Minibinder replacements against an NADH:quinone oxidoreductase

The target is the FMN-dependent NADH:quinone oxidoreductase of Dechloromonas aromatica.

Target sequence: MKILQINASARSAGANSTRLADTVTARLLARNPNAVVELRDLASHPHPVLDEPALGALFTPADQRTAEQSARVALDDALIAQVQSVDAIVLGVPMYNFGVPVQLKTWIDAIARAGVTFHYTEKGPEGLLKGKKVYVALARGGLYRDTPADSQVPYLKSVLGFLGMTDVEFIYAEGLAMGAESASKAFAEAEAQIEELIA

Starting binder: VDSYWLSSSARRRIGRRYFRHKRRFRRLLRRRQRRLARGESAADGNDDDLLVRMADRAAGWSDADADRLFDLYFALYLAF

This is the structural model for those sequences.
Amino acid sequence: MKILQINASARSAGANSTRLADTVTARLLARNPNAVVELRDLASHPHPVLDEPALGALFTPADQRTAEQSARVALDDALIAQVQSVDAIVLGVPMYNFGVPVQLKTWIDAIARAGVTFHYTEKGPEGLLKGKKVYVALARGGLYRDTPADSQVPYLKSVLGFLGMTDVEFIYAEGLAMGAESASKAFAEAEAQIEELIA
Amino acid sequence: VDSYWLSSSARRRIGRRYFRHKRRFRRLLRRRQRRLARGESAADGNDDDLLVRMADRAAGWSDADADRLFDLYFALYLAF
């Protein structure tokens, strides 16, 4: 079993979403002792944004690219290859301004490649990142689960599903900014969620 | 399990849109390829249509590269 853990927090240390993702990965290792883990910390190893030069590189035929354009596409290709190689993905995701962190969105944009990670059929778009289990570890200061204010879960379901990752579990640690007892309870409940999901 | 991010009908509508636009793109592309083969300008008139601009851009490219261009443009601008 090969696991990719993505830490989406802007903080390399002390992030609640990273702590929650570490707990998921630790449980996966406990139940799969031969598993190997690759870690991508998007705070210390960010991916470049999808901007006009990046689009230009992607839209240029490979044999016509400048060295700079080829280098940019190679960075995206490396992320795609990494995702294609794993059996499970653990995403540690804080809530920034009701959304996902920009560095996670940049990672998502990099791995979404027409003809490689999805394609179109007569029945519609089909994701090609199949046979992967995704665990999304959501950490939030307030309480948003199952309310209209939770814009993250519908977005992640849509984009992961579009890429073929339809086996997705969400783990919630909420109320983390509502006092020490609330935070302690939230992590205890999240640990119980993890144990139930990863038997 | 099944794809729950869009309904089956919504997915099929995207599929129909893809192939309709791809057929039109291929027709526009072939027209421009023929113009280039005759030593003429690839451009086939003024149009703010995205497919026309893509066909103009890809006229001198291989069919494989033109298809990759279309798939990238469709995914970014036409699918949603």

All structures and binding effects described here are computed rather than measured.

Problem: What would you expect if A75M were applied to the starting binder?

Solution: Expect weaker binding, likely. Binder Ala75, in the third helix, rests against target Phe118, as does the longer methionine. Elsewhere, binder Trp5 loses target Pro125 and Gly161, and binder Ile14 loses target Tyr120. The extra bulk may shift how the binder sits. The starting design stays.

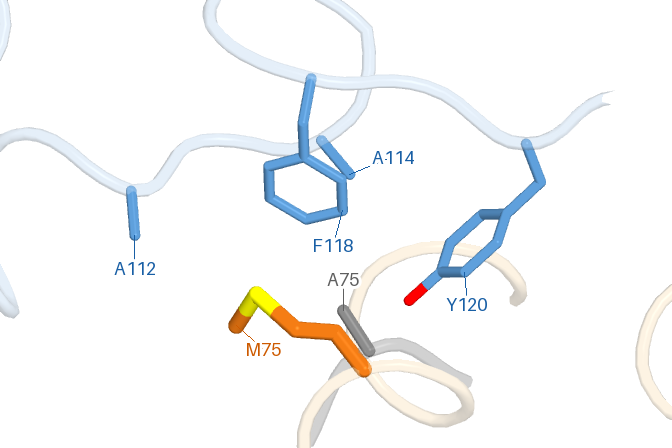
A75M near target Phe118 and Tyr120, with the old side chain gray, the new one orange and target residues blue. Dashes in these pictures mark polar contacts in a single prediction; the discussion ignores those that don't recur across predictions.

Problem: Could you tell me whether Y73W+A75M improves affinity?

Solution: No, predicted affinity drops. Binder Tyr73, also in the third helix, lies against target Phe59, which tryptophan only grazes. Binder Met75 again meets target Phe118. Since A75M is unfavorable alone, the tryptophan's share of the loss is unclear. Neither replacement is kept.

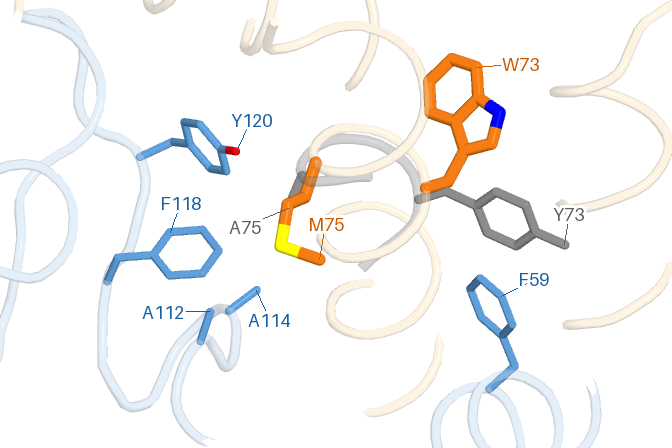
Y73W+A75M with target Phe59, Phe118 and Tyr120.

Problem: What is the expected affinity change for the W5F mutant?

Solution: None to speak of is predicted. Trp5, in the binder's opening loop, touches target Pro125, Ser158, Gly161 and Phe162 and hydrogen-bonds to the Gly161 backbone. Phenylalanine gives up that bond and the Pro125 contact but retains the rest, suggesting that a smaller aromatic ring suffices. Trp5 stays.

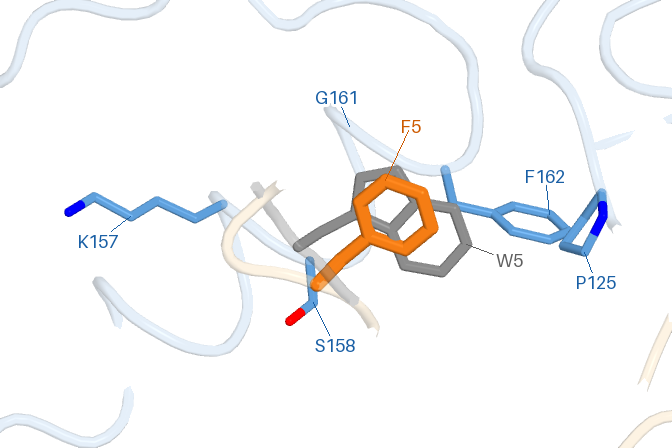
W5F among target Pro125, Ser158, Gly161 and Phe162.

Problem: What would you expect from H21D?

Solution: Expect stronger binding, probably. Neither histidine nor aspartate at this first-helix position holds a contact with the target. Binder Tyr4 gains target Gly161, while binder Trp5 loses target Gly161 and Phe162, which does not explain the gain. An acidic side chain might ease repulsion within this arginine-rich helix. The H21D mutant becomes the best design so far.

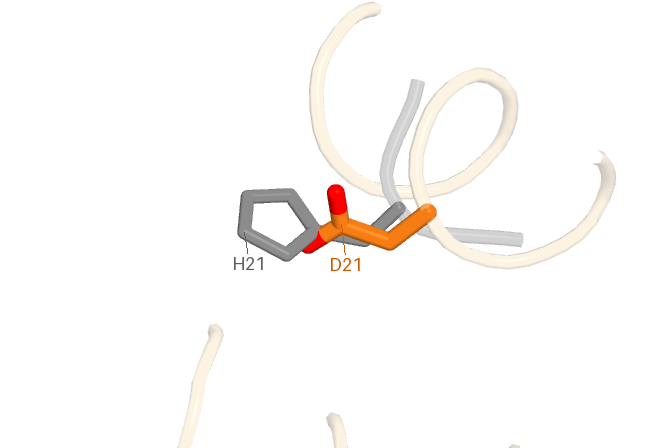
H21D, with no target residue near enough to draw.

Problem: Does adding W5D+I14W+F19W improve affinity?

Solution: No, predicted affinity drops sharply. In the best design so far, binder Trp5 touches target Pro154, Lys157 and Ser158. In the binder's first helix, Ile14 meets target Tyr120 and Pro125, and Phe19 covers target Tyr120, Thr121 and Glu122. The mutant cannot be placed reliably, so its contacts are unknown. Trading a ring for a charge, crowding the target loop, or both could be responsible. All three replacements are discarded.

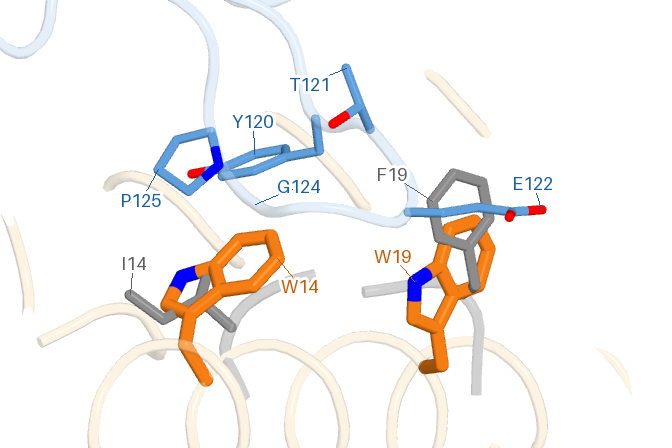
I14W+F19W beside target Tyr120, Thr121, Glu122 and Pro125.

Problem: What affinity change is expected for R32S?

Solution: Essentially none is computed. Binder position 32, farther along the first helix, has no lasting target contact as arginine or serine, so its charge appears dispensable. Some contacts rearrange elsewhere without net benefit, and Arg32 stays.

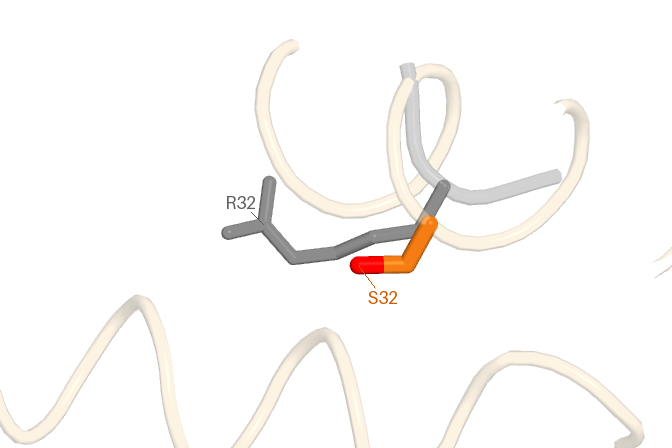
R32S, with no target residue within drawing range.

Problem: What would you expect if Y4T+Y73V+L76M were applied?

Solution: Expect roughly unchanged binding. Binder Tyr4 lies against target Gly161 and Phe162 and hydrogen-bonds to their backbones, all of which threonine gives up. In the binder's third helix, Val73 keeps the tyrosine's contact with target Phe59, while position 76 switches from target Phe59 to Leu55. New contacts from binder Val1 and Ser3 may offset the losses. The set is not carried forward.

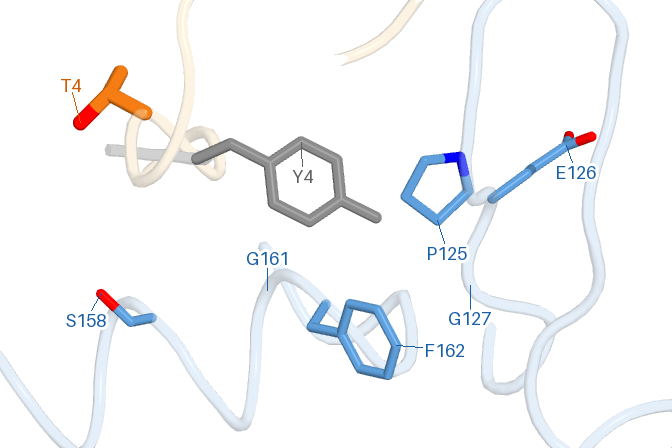
Y4T near target Pro125, Gly161 and Phe162.

Problem: Can you say whether R11G improves affinity?

Solution: No, modelled affinity falls. Binder position 11 only brushes target Lys123, Gly124 and Pro125 with either residue, so its own contacts explain little. Glycine may loosen the first helix, which would fit binder Phe19 slipping off target Tyr120. Arg11 is retained.

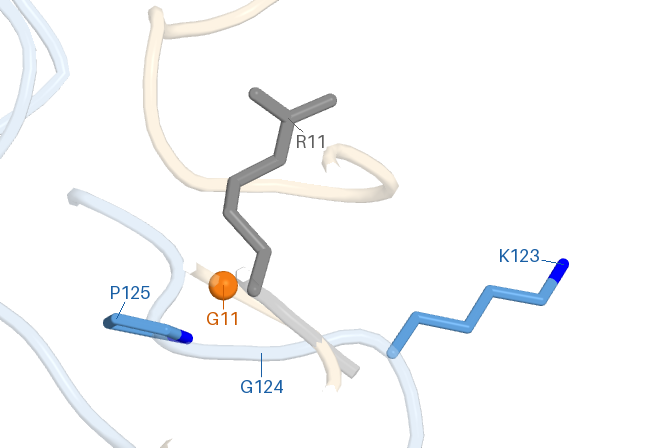
R11G beside target Lys123, Gly124 and Pro125.

Problem: What is the expected affinity change for W5M+R11Q+D71N?

Solution: A predicted decrease. Methionine at binder position 5 loses the tryptophan's hold on target Pro154, Lys157 and Ser158. Binder Gln11 gains a hydrogen bond between its backbone and that of target Gly124, and binder position 71, in the third helix, still only skims target Ala114. Given that phenylalanine is tolerated at position 5, the missing ring is a plausible cause, though it is not isolated. None is kept.

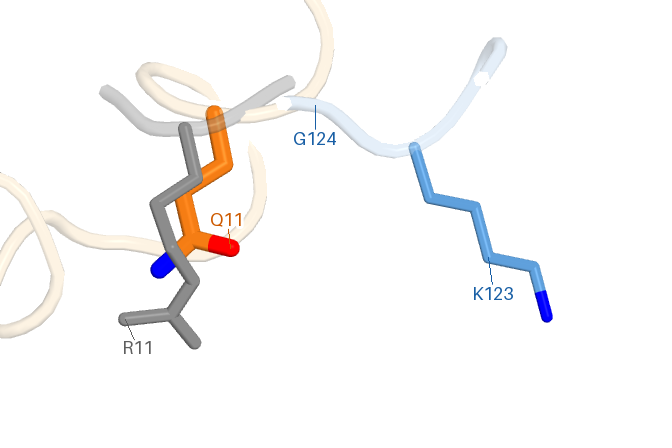
R11Q beside target Lys123 and Gly124.

Problem: What would you expect from S3P+R35K?

Solution: Expect about the same binding. In the binder's opening loop, Pro3 keeps the serine's contact with target Thr166 and adds target Gly161. Binder position 35, in the first helix, stays positively charged and off the interface. The extra contact brings no evident advantage, and the H21D mutant remains the best design so far.

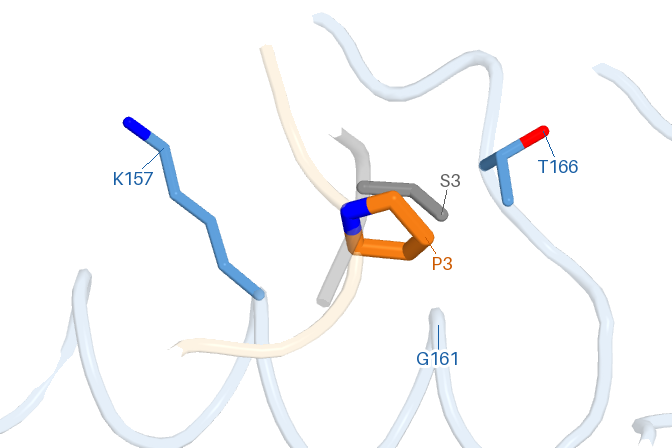
S3P with target Lys157, Gly161 and Thr166.

Problem: Could you tell me whether S3P+L69Y improves affinity?

Solution: Yes, predicted affinity improves. Binder Leu69, in the third helix, lies against target Phe59, and tyrosine keeps that partner while offering a broad aromatic face. Binder Pro3 this time loses the contact with target Thr166. Elsewhere, binder Trp5 gains target Phe162, and binder Ala75 gains target Tyr120. Because S3P brings no benefit alongside R35K, the tyrosine is the likelier contributor, although it is not tested alone. Both replacements join H21D.

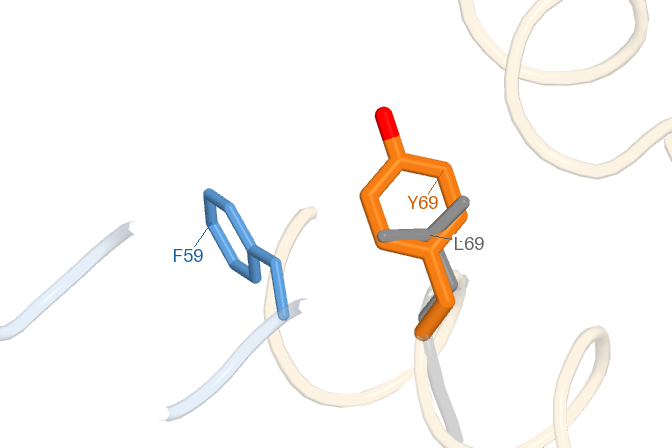
L69Y beside target Phe59.

Problem: What affinity change is expected for V1Q+A43T+L50P?

Solution: A slight predicted increase. Binder positions 1 and 43 lie in loops and position 50 in the second helix, and none engages the target steadily before or after. The contacts leave this small gain unexplained. All three replacements enter the best design so far.

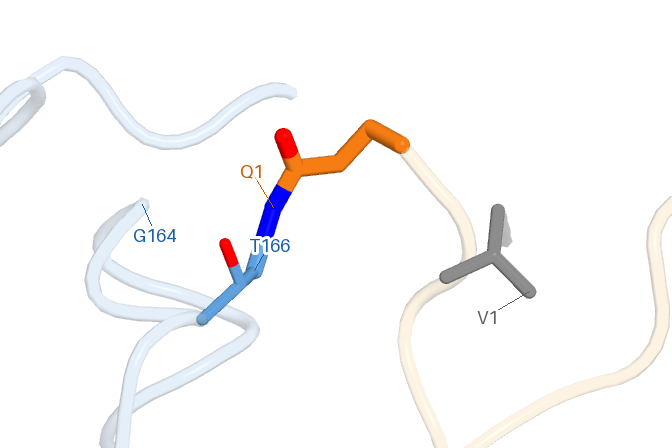
V1Q near target Gly164 and Thr166, with the old binder laid onto the new pose.

Problem: What would you expect if Q1V+T43D+Y69L were applied?

Solution: Expect weaker binding, likely. Binder Val1 picks up target Lys157, binder position 43 stays off the interface, and binder Leu69 still meets target Phe59. Nearby, however, binder Arg57 loses target Phe59, and binder Arg68 loses its hydrogen bonds to the backbones of target Leu58 and Thr60. This fits the idea that Tyr69 helps organize that part of the binder, though the other replacements may contribute. The mutant is set aside.

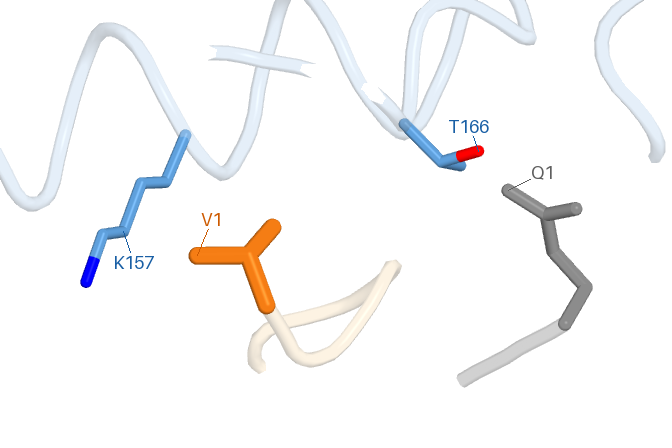
Q1V near target Lys157 and Thr166, with the old binder superimposed on the new pose.

Problem: Does W61R+A75F+L76K improve affinity?

Solution: No, computed affinity drops steeply. In the binder loop before the third helix, Arg61 keeps the tryptophan's contact with target Pro61 and adds a hydrogen bond to the target Phe59 backbone. Binder Phe75 keeps target Phe118 but exchanges target Tyr120 for Ala112 and Phe162. Binder Lys76 keeps target Leu55 and loses target Phe59. A charge on this nonpolar patch is probably costly, and bulk at position 75 echoes A75M, but the effects cannot be separated. None is kept.

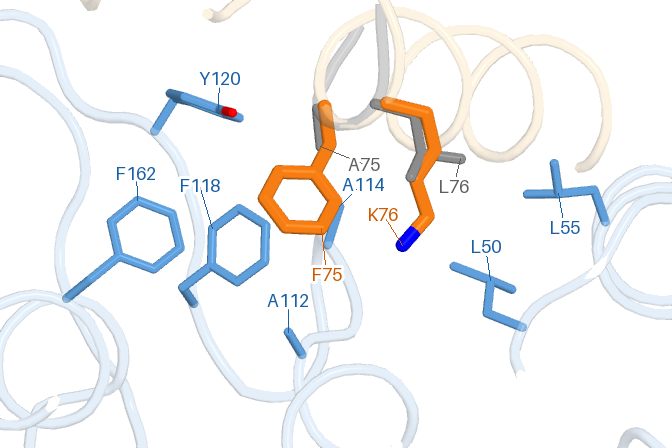
A75F+L76K among target Leu55, Ala112, Phe118, Tyr120 and Phe162.

The best design overall carries V1Q+S3P+H21D+A43T+L50P+L69Y. It is predicted to bind far better than the starting binder, and its interface is modelled with confidence.

Final binder: QDPYWLSSSARRRIGRRYFRDKRRFRRLLRRRQRRLARGESATDGNDDDPLVRMADRAAGWSDADADRYFDLYFALYLAF

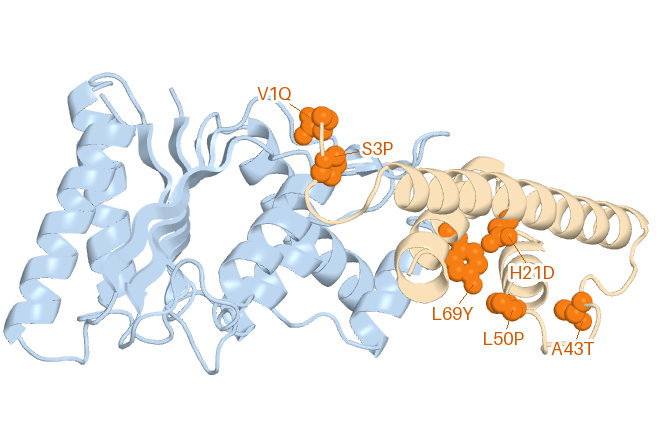
The whole final complex, with the target pale blue, the binder pale orange and side chains that differ from the start as orange spheres.

The predictions favor a binder that covers this target's hydrophobic patches with nonpolar and aromatic side chains. Around target Phe59, these are binder Tyr69, Leu72, Tyr73 and Leu76, joined by Arg57, while binder Arg68 bonds to the neighboring target backbone and binder Trp61 covers target Pro61. Tyrosine appears preferable to leucine at position 69, and valine at 73 with methionine at 76 is tolerated in one combination.

Around target Phe118, Tyr120 and the loop running to Pro125, the favored binder presents Ile14, Tyr18, Phe19, Phe74 and a small Ala75. Near target Ser158 and Phe162, it offers an aromatic ring at position 5, either tryptophan or phenylalanine. Away from the interface, aspartate is favored over histidine at binder position 21.

The predictions argue against bulk at binder position 75 and glycine at 11. With less certainty, because these replacements come only in groups, they also disfavor losing the ring at 5, placing tryptophans at 14 and 19, and putting lysine at 76.